User: What surface does this minibinder cover on its target, D-alanyl-D-alanine dipeptidase?

Target sequence: MPDKQQLIHITPETHRVELDLAYATANNFTGKPIYKEAHCLLLAPAEAGLRKAVELADSIGMKLRIFDAYRPPQAQQVLWDFLPDPTFIAELGRGSNHSRGTALDLTLIDSNGEALDMGTGFDAMVKESEHFHKGLPQHVQRNRLLLLGIMHAAGFTHIASEWWHYEIPGSRALPIIDNSESGPLKLM

Starting binder, 63 residues: MPPPRLWVPAKGIFIVRVGDRRYLFRARSPREDERRLRLYRRYYRDPLRLYRILSRRFEPREV

Predicted complex (target, then binder):
Amino acid sequence: MPDKQQLIHITPETHRVELDLAYATANNFTGKPIYKEAHCLLLAPAEAGLRKAVELADSIGMKLRIFDAYRPPQAQQVLWDFLPDPTFIAELGRGSNHSRGTALDLTLIDSNGEALDMGTGFDAMVKESEHFHKGLPQHVQRNRLLLLGIMHAAGFTHIASEWWHYEIPGSRALPIIDNSESGPLKLM
Amino acid sequence: MPPPRLWVPAKGIFIVRVGDRRYLFRARSPREDERRLRLYRRYYRDPLRLYRILSRRFEPREV
């Protein structure tokens, strides 16, 4: 076997982030944990970008809170089985960049420990979650631009539809990492 | 008891947790979705209030 890209374990202690892994607990829309283990995992390029993003956030008195990172492709099937909706079928066909190990869902936490108001909740599939949506209050636009600036300066790029989602450029060219290939820290 | 919470997992679908129960609200048309989105924009930070308003106008399904 050729040397495989290895997923790196991300913890609050090693990376100075907060973790709120939505699918590792019952606190998600399905009401059940989808991941059996609460591990936050990233490939090296995304792990390096995350370290830089943490430094940038820290320089302005803020922290990053991660909602999801590596997502086994098996998790997409669980989401589809719970809520069979065209949104999930498209993702199953193309494969999520979360399953390639280079995508993060996250928000900014201010110096008081409060999440910045981003105008919609994490994973809210509404037009108001799109970057630069013109109907957003000014303070929301500022908060989203702050996250955008930090993550882009750290080497990530955004996707138009989701203010929380960032990924390494070129992620679509990377292979899907099956749960069986994700290393010793299996999520499922 | 976990606090009330709102998810929008897909277009036209709200899931609201109230107490230990989860209620799904599915828009049956684009116009119905627009009405629900106006309520969402106003109340997304107050899931219990959003749930109460939605329940008067739309039929929830427990999930």
């Amino acid at each position: 076997m050729p040397d495989k890209q290895q997923l790196i374990h991300i913890t609050p202690e090693t990376h100075r982030v907060e973790l709120d892994l939505a699918y590792a607990t019952a606190n998600n829309f399905t009401g059940k944990p989808i991941y059996k283990e609460a591990h936050c995992l990233l490939l090296a390029p995304a792990e390096a970008g995350l370290r830089k993003a943490v430094e940038l956030a820290d320089s302005i008195g803020m922290k990053l809170r991660i909602f999801d990172a590596y997502r086994p492709p098996q998790a997409q099937q669980v989401l589809w089985d719970f809520l069979p909706d065209p949104t999930f079928i498209a993702e199953l066909g193309r494969g999520s960049n979360h399953s390639r190990g280079t995508a993060l869902d996250l928000t900014l936490i201010d110096s008081n420990g409060e999440a910045l108001d981003m105008g919609t909740g994490f994973d809210a599939m509404v037009k108001e979650s799109e970057h630069f949506h013109k109907g957003l209050p000014q303070h929301v636009q500022r908060n989203r631009l702050l996250l955008l600036g930090i993550m882009h300066a750290a080497g990530f790029t955004h996707i138009a539809s989701e203010w929380w989602h960032y990924e390494i450029p070129g992620s679509r060219a990377l292979p899907i990492i099956d749960n069986s290939e994700s290393g010793p820290l299996k999520l499922m | 008891m976990p606090p009330p919470r709102l998810w929008v997992p897909a277009k036209g679908i709200f899931i609201v947790r109230v107490g230990d129960r989860r209620y799904l609200f599915r828009a049956r048309s684009p116009r119905e979705d627009e009405r629900r989105l106006r309520l969402y924009r106003r109340y997304y930070r107050d899931p219990l209030r959003l749930y109460r308003i939605l329940s008067r106008r739309f039929e929830p399904r427990e999930v």

Advisor: It covers mostly loops and nearby helical turns, in three stretches of the target: Asn27 to Gly31, Phe82 to Glu91, and Asp117 to Glu128. All structures and outcomes here are computed, with designs judged at their predicted interfaces, and nothing is measured.

User: Does L37E give the binder better affinity than the starting design has?

Advisor: Yes, predicted affinity is better, and the mutation is carried forward. On the binder's first helix, Glu37 rests against target Val126, as leucine does. Its charge lies near target Glu128, which should be unfavorable, so the benefit may arise elsewhere: binder Pro9 and Ala10 reach target Phe88, and binder Arg26 hydrogen-bonds to target Thr87.

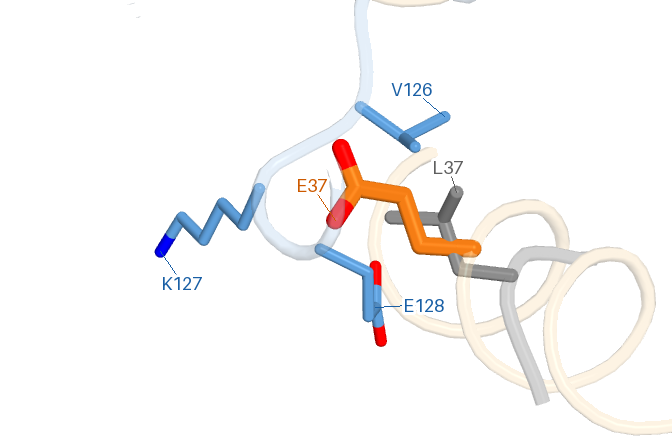
L37E beside Val126, Lys127 and Glu128, with the old side chain gray, the new one orange and target residues blue. In every panel, a dashed line is a polar contact in that particular model; the description keeps to bonds found in a majority of the models.

User: Evaluate R36F with Y40H: better, worse or equivalent?

Advisor: A better binder, as modelled, so both stay. Position 36, in the same helix, has no lasting target contact either way. His40 keeps tyrosine's contacts with target Thr120 and Val126 but gives up Ala124 and a hydrogen bond to the Gly121 backbone. Binder Glu37 gains target Lys127, while the Phe88 contacts lapse. Neither mutation can be credited alone.

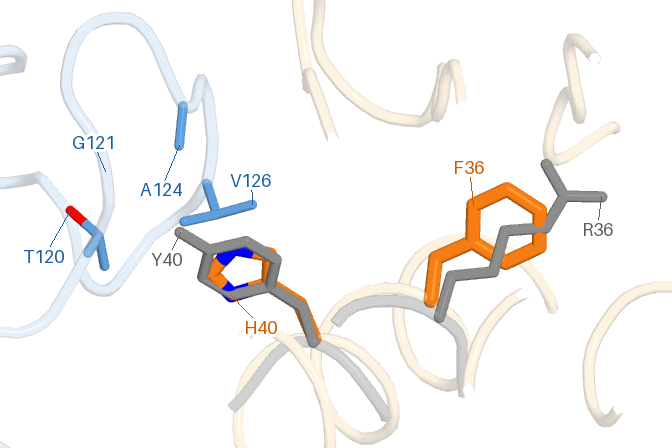
Y40H and R36F, with target Thr120, Gly121, Ala124 and Val126.

User: Does a variant with A10F and L24I retain less affinity than the best design so far?

Advisor: Yes, it is predicted to retain less. In the binder's loop, Ala10 only grazes target Asp85, Thr87 and Met125, whereas Phe10 lies against Leu83 and Phe88. Position 24, on the third strand, just brushes target Leu83 either way. The added contact brings no net benefit, though the blame cannot be divided.

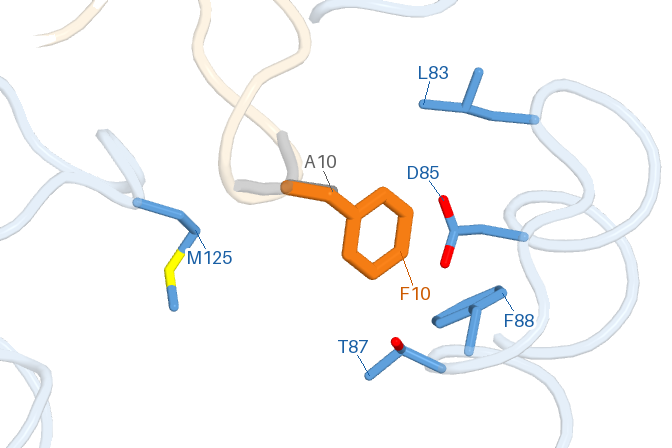
A10F among target Leu83, Asp85, Thr87, Phe88 and Met125.

User: P9M: keep or toss?

Advisor: Toss; predicted binding worsens greatly. Met9 preserves this loop position's contacts with target Phe29 and Leu83 and adds Phe88. However, binder Ile13 loses target Leu83, and binder Glu37 loses Val126 and its hydrogen bond to the Lys127 backbone. Proline's rigid ring probably holds the loop in a useful shape.

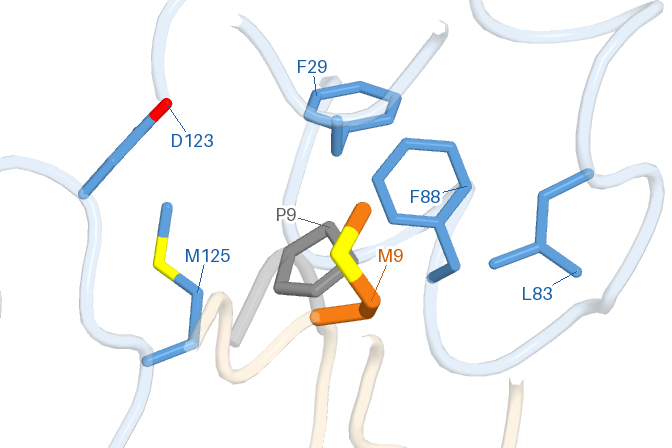
P9M with target Phe29, Leu83, Phe88, Asp123 and Met125.

User: Does the R5K variant bind more tightly?

Advisor: No, predicted binding is essentially unchanged, and arginine stays. On the first strand, Arg5 hydrogen-bonds to target Asn27, which lysine hardly reaches. That bond seems dispensable when another long, positive side chain stands in.

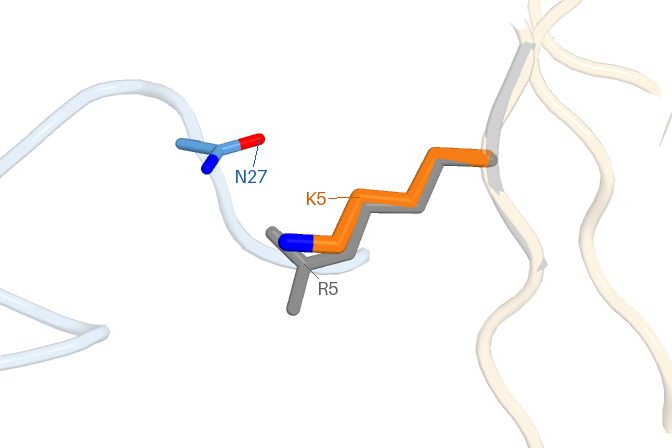
R5K next to target Asn27.

User: Is L39Y a gain, a loss or neutral?

Advisor: Neutral in the prediction, so leucine stays. Neither side chain at this helix position engages the target consistently. Binder Ala10 picks up target Phe88, and binder Arg22 bonds to the Phe29 backbone, without apparent benefit.

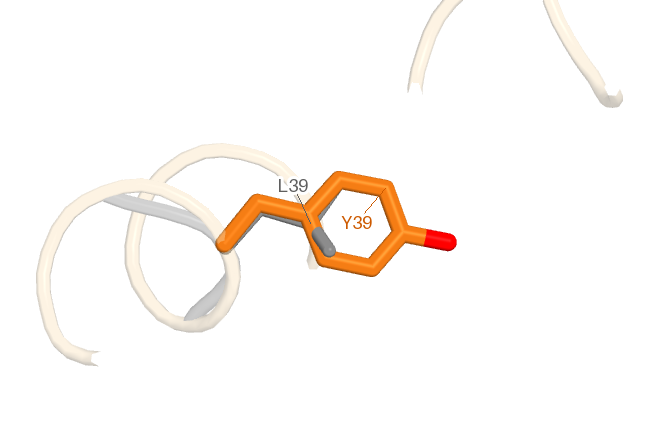
L39Y, with no target residue near enough to draw.

User: Does R26W improve affinity over the best design so far?

Advisor: No, computed affinity is poorer. Arg26, on the third strand, forms a salt bridge with target Asp85. Tryptophan lies along Pro84, Asp85 and Pro86 but cannot pair with the charge. The binder shifts, and despite some new contacts, its Arg5 loses target Asn27 and its Glu37 loses Val126. The charge pair may help set the binder's position.

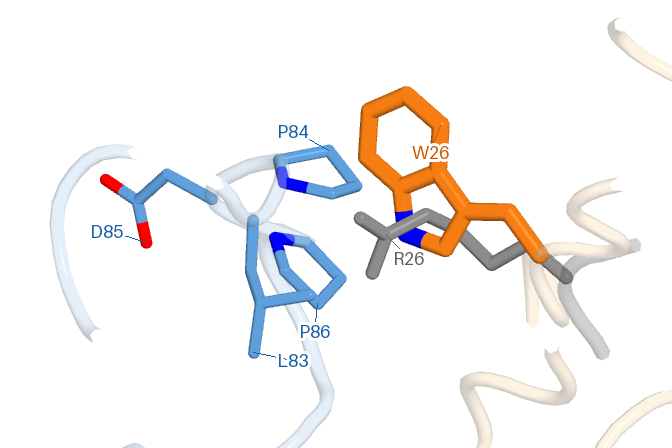
R26W with target Leu83, Pro84, Asp85 and Pro86.

User: How does Y44Q rate: better, worse or equivalent?

Advisor: Better, by prediction, and it joins the best design so far. In the loop after the first helix, Gln44 keeps tyrosine's hydrogen bond to the target's Gly119 backbone while shedding the ring's packing against Gly119 and Thr120. Binder Pro9 and Ala10 regain target Phe88, and Ala10 meets Thr87. A slimmer polar residue may let that distant loop settle.

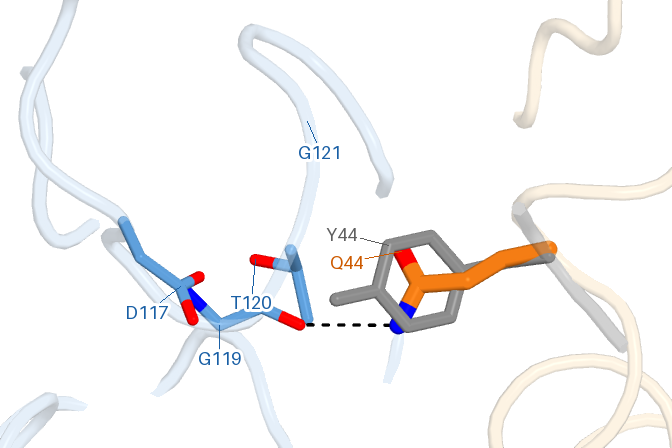
Y44Q with target Asp117, Gly119, Thr120 and Gly121.

User: Does the R22Y variant retain less affinity?

Advisor: Yes, far less is predicted. From the third strand, Arg22 hydrogen-bonds to the backbone of target Phe29 and Thr30 and lies against Thr30 and Gly31. Tyrosine makes no lasting contact, and the binder moves. Arginine's reach and multiple hydrogen-bond donors probably suit this exposed backbone.

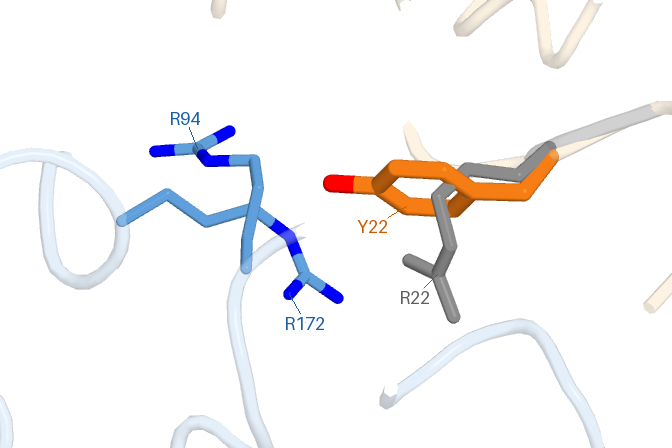
R22Y, with the old binder laid onto the new pose and target Arg94 and Arg172 drawn.

User: Keep or toss R5Y?

Advisor: Toss; predicted binding is much worse. Arg5 hydrogen-bonds to target Asn27, but with tyrosine the binder has no reliable placement. Since lysine is tolerated without that bond, the ring's bulk or the missing charge is a likelier cause.

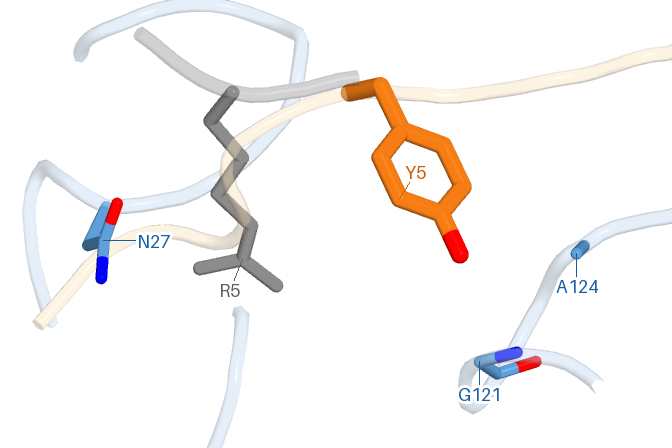
R5Y laid onto the earlier design's pose, with target Asn27, Gly121 and Ala124.

User: Does E37F make binding tighter?

Advisor: No, modelled binding is weaker. Glu37 touches target Val126 and Lys127 and hydrogen-bonds to the Lys127 backbone. Phenylalanine contacts Lys127 and Glu128 but cannot make that bond, and binder Pro9 and Ala10 lose target Phe88. With leucine also behind glutamate, this spot appears to prefer a polar group.

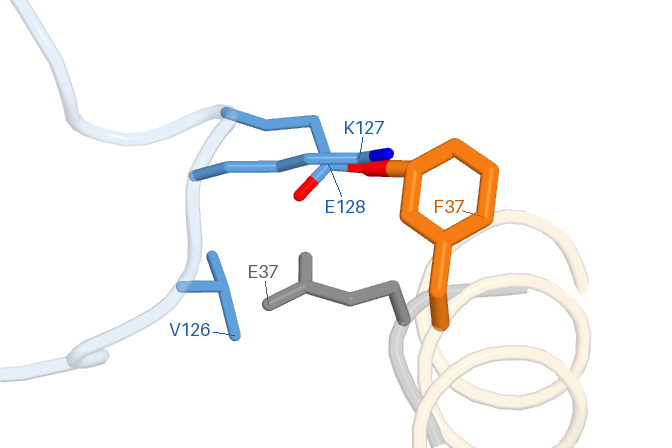
E37F with target Val126, Lys127 and Glu128.

User: Label W7N with R41K: gain, loss or neutral?

Advisor: A large predicted loss. Binder Trp7, on the first strand, covers target Asn28 and Phe29, and Arg41, on the helix, leans against target Glu128. The variant finds no dependable pose. Losing the broad ring is a plausible cause, but the effects are not separated.

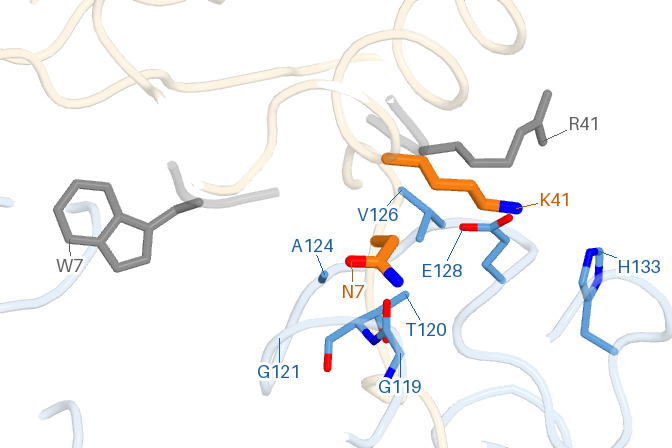
W7N and R41K laid onto the earlier design's pose, with target residues including Thr120, Val126 and Glu128.

User: Does A10N give better affinity?

Advisor: No, expected affinity is far poorer. Ala10 now nestles against target Thr87 and Phe88, and with asparagine the binder cannot be placed with confidence. A larger, polar group may fit badly beside that aromatic ring.

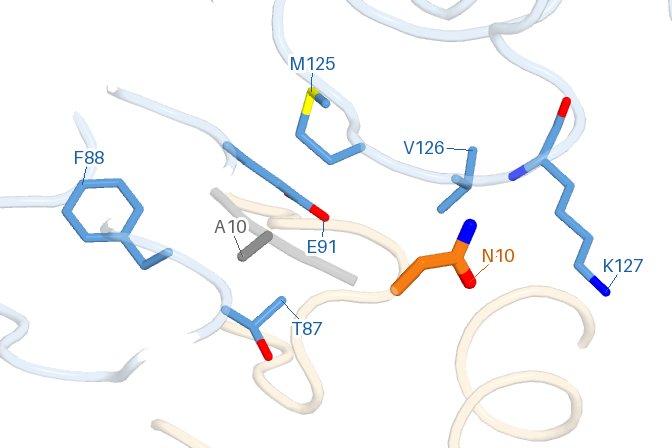
A10N laid onto the earlier design's pose, with target residues including Thr87, Phe88 and Glu91.

User: Evaluate W7Y: better, worse or equivalent?

Advisor: A worse binder, as computed. Tyrosine keeps tryptophan's contacts with target Asn28 and Phe29 and adds a hydrogen bond to Asn27. Meanwhile, binder Arg22 switches from the backbone of target Phe29 and Thr30 to that of Ala26 and Asn28. The larger ring may seat this region better.

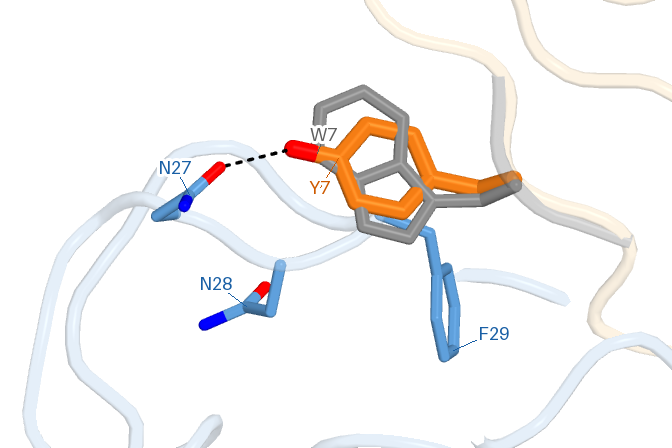
W7Y with target Asn27, Asn28 and Phe29.

User: Does a variant with V8R and Q44Y retain less affinity?

Advisor: Yes, much less in the prediction. In the binder's loop, Arg8 preserves valine's backbone hydrogen bond with target Met125 and its contacts with Ala124 and Val126, but loses the packing against Met125. Tyr44 only skims target Gly119, without glutamine's hydrogen bond, and binder Glu37 loses target Lys127. Tyrosine already trails glutamine at 44, so arginine's own share is uncertain.

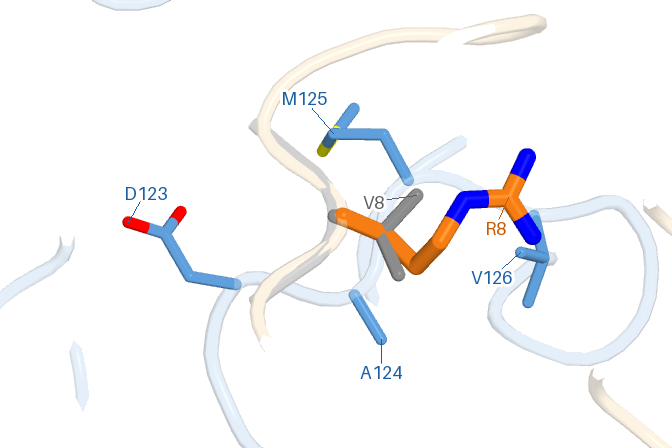
V8R with target Asp123, Ala124, Met125 and Val126.

User: E37L with H40Y: keep or toss?

Advisor: Toss; predicted binding worsens sharply. Both restore starting residues. Leu37 holds target Val126 but loses Lys127, and Tyr40 fails to maintain histidine's contacts with target Thr120 and Val126. Binder Lys11 and Arg26 also lose hydrogen bonds to target Glu91 and Thr87. This supports Glu37 and His40 as a pair without isolating either.

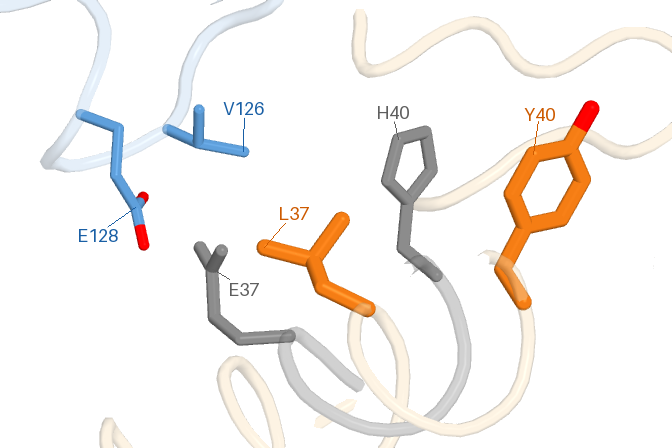
E37L and H40Y, with the old binder laid onto the new pose and target Val126 and Glu128 drawn.

User: Does combining R5Q and R22Q tighten binding?

Advisor: No, predicted binding is weaker. Gln5 still hydrogen-bonds to target Asn27. Gln22 keeps the bond to the target's Phe29 backbone but loses Thr30 and Gly31, while binder Arg17 trades target Asn27 for the Asn28 backbone. The shorter reach at 22 may matter, though each mutation also removes a positive charge.

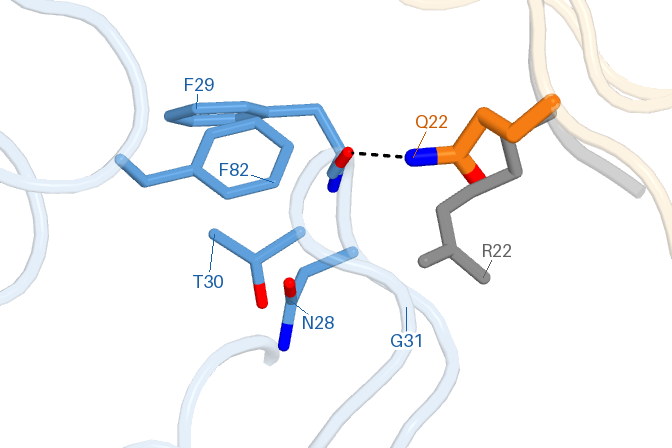
R22Q with target Asn28, Phe29, Thr30, Gly31 and Phe82.

User: Which design is best overall, and what does this target want?

Advisor: The best carries R36F, L37E, Y40H and Y44Q. It is predicted to bind far better than the starting design, with a confidently modelled interface.

Final sequence: MPPPRLWVPAKGIFIVRVGDRRYLFRARSPREDERFERLHRRYQRDPLRLYRILSRRFEPREV

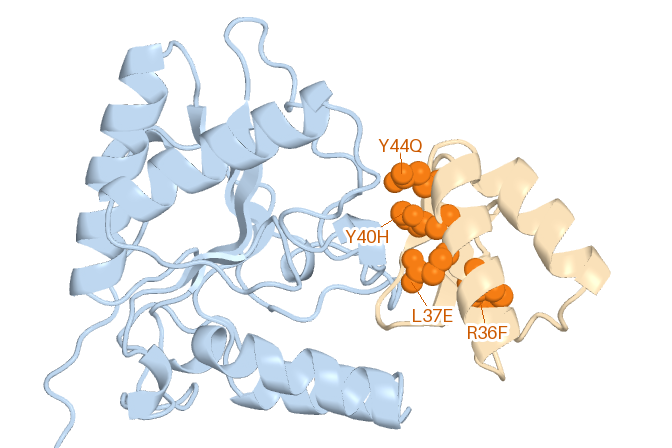
The final complex, with the target pale blue, the binder pale orange and side chains that differ from the start as orange spheres.

The predictions favor a compact, mostly nonpolar core on the binder: broad Trp7 over target Asn28 and Phe29, Val8 pairing its backbone with Met125, rigid Pro9 against Phe29, Leu83 and Phe88, and small Ala10 beside Thr87 and Phe88.

Around that core, they favor binder Arg22 for the target's Phe29 and Thr30 backbone, Arg26 for Asp85, and arginine or lysine at position 5 near Asn27. Along the target's Gly119 to Lys127 stretch, they favor polar residues: binder Glu37, Gln44 and His40, the last seen to help only alongside another change. Binder positions 36 and 39 make no lasting target contact.

They disfavor aromatic replacements at binder positions 5, 22, 26 and 37, a smaller ring at 7, and larger residues at 9 or 10, even where the new side chain touches more of the target.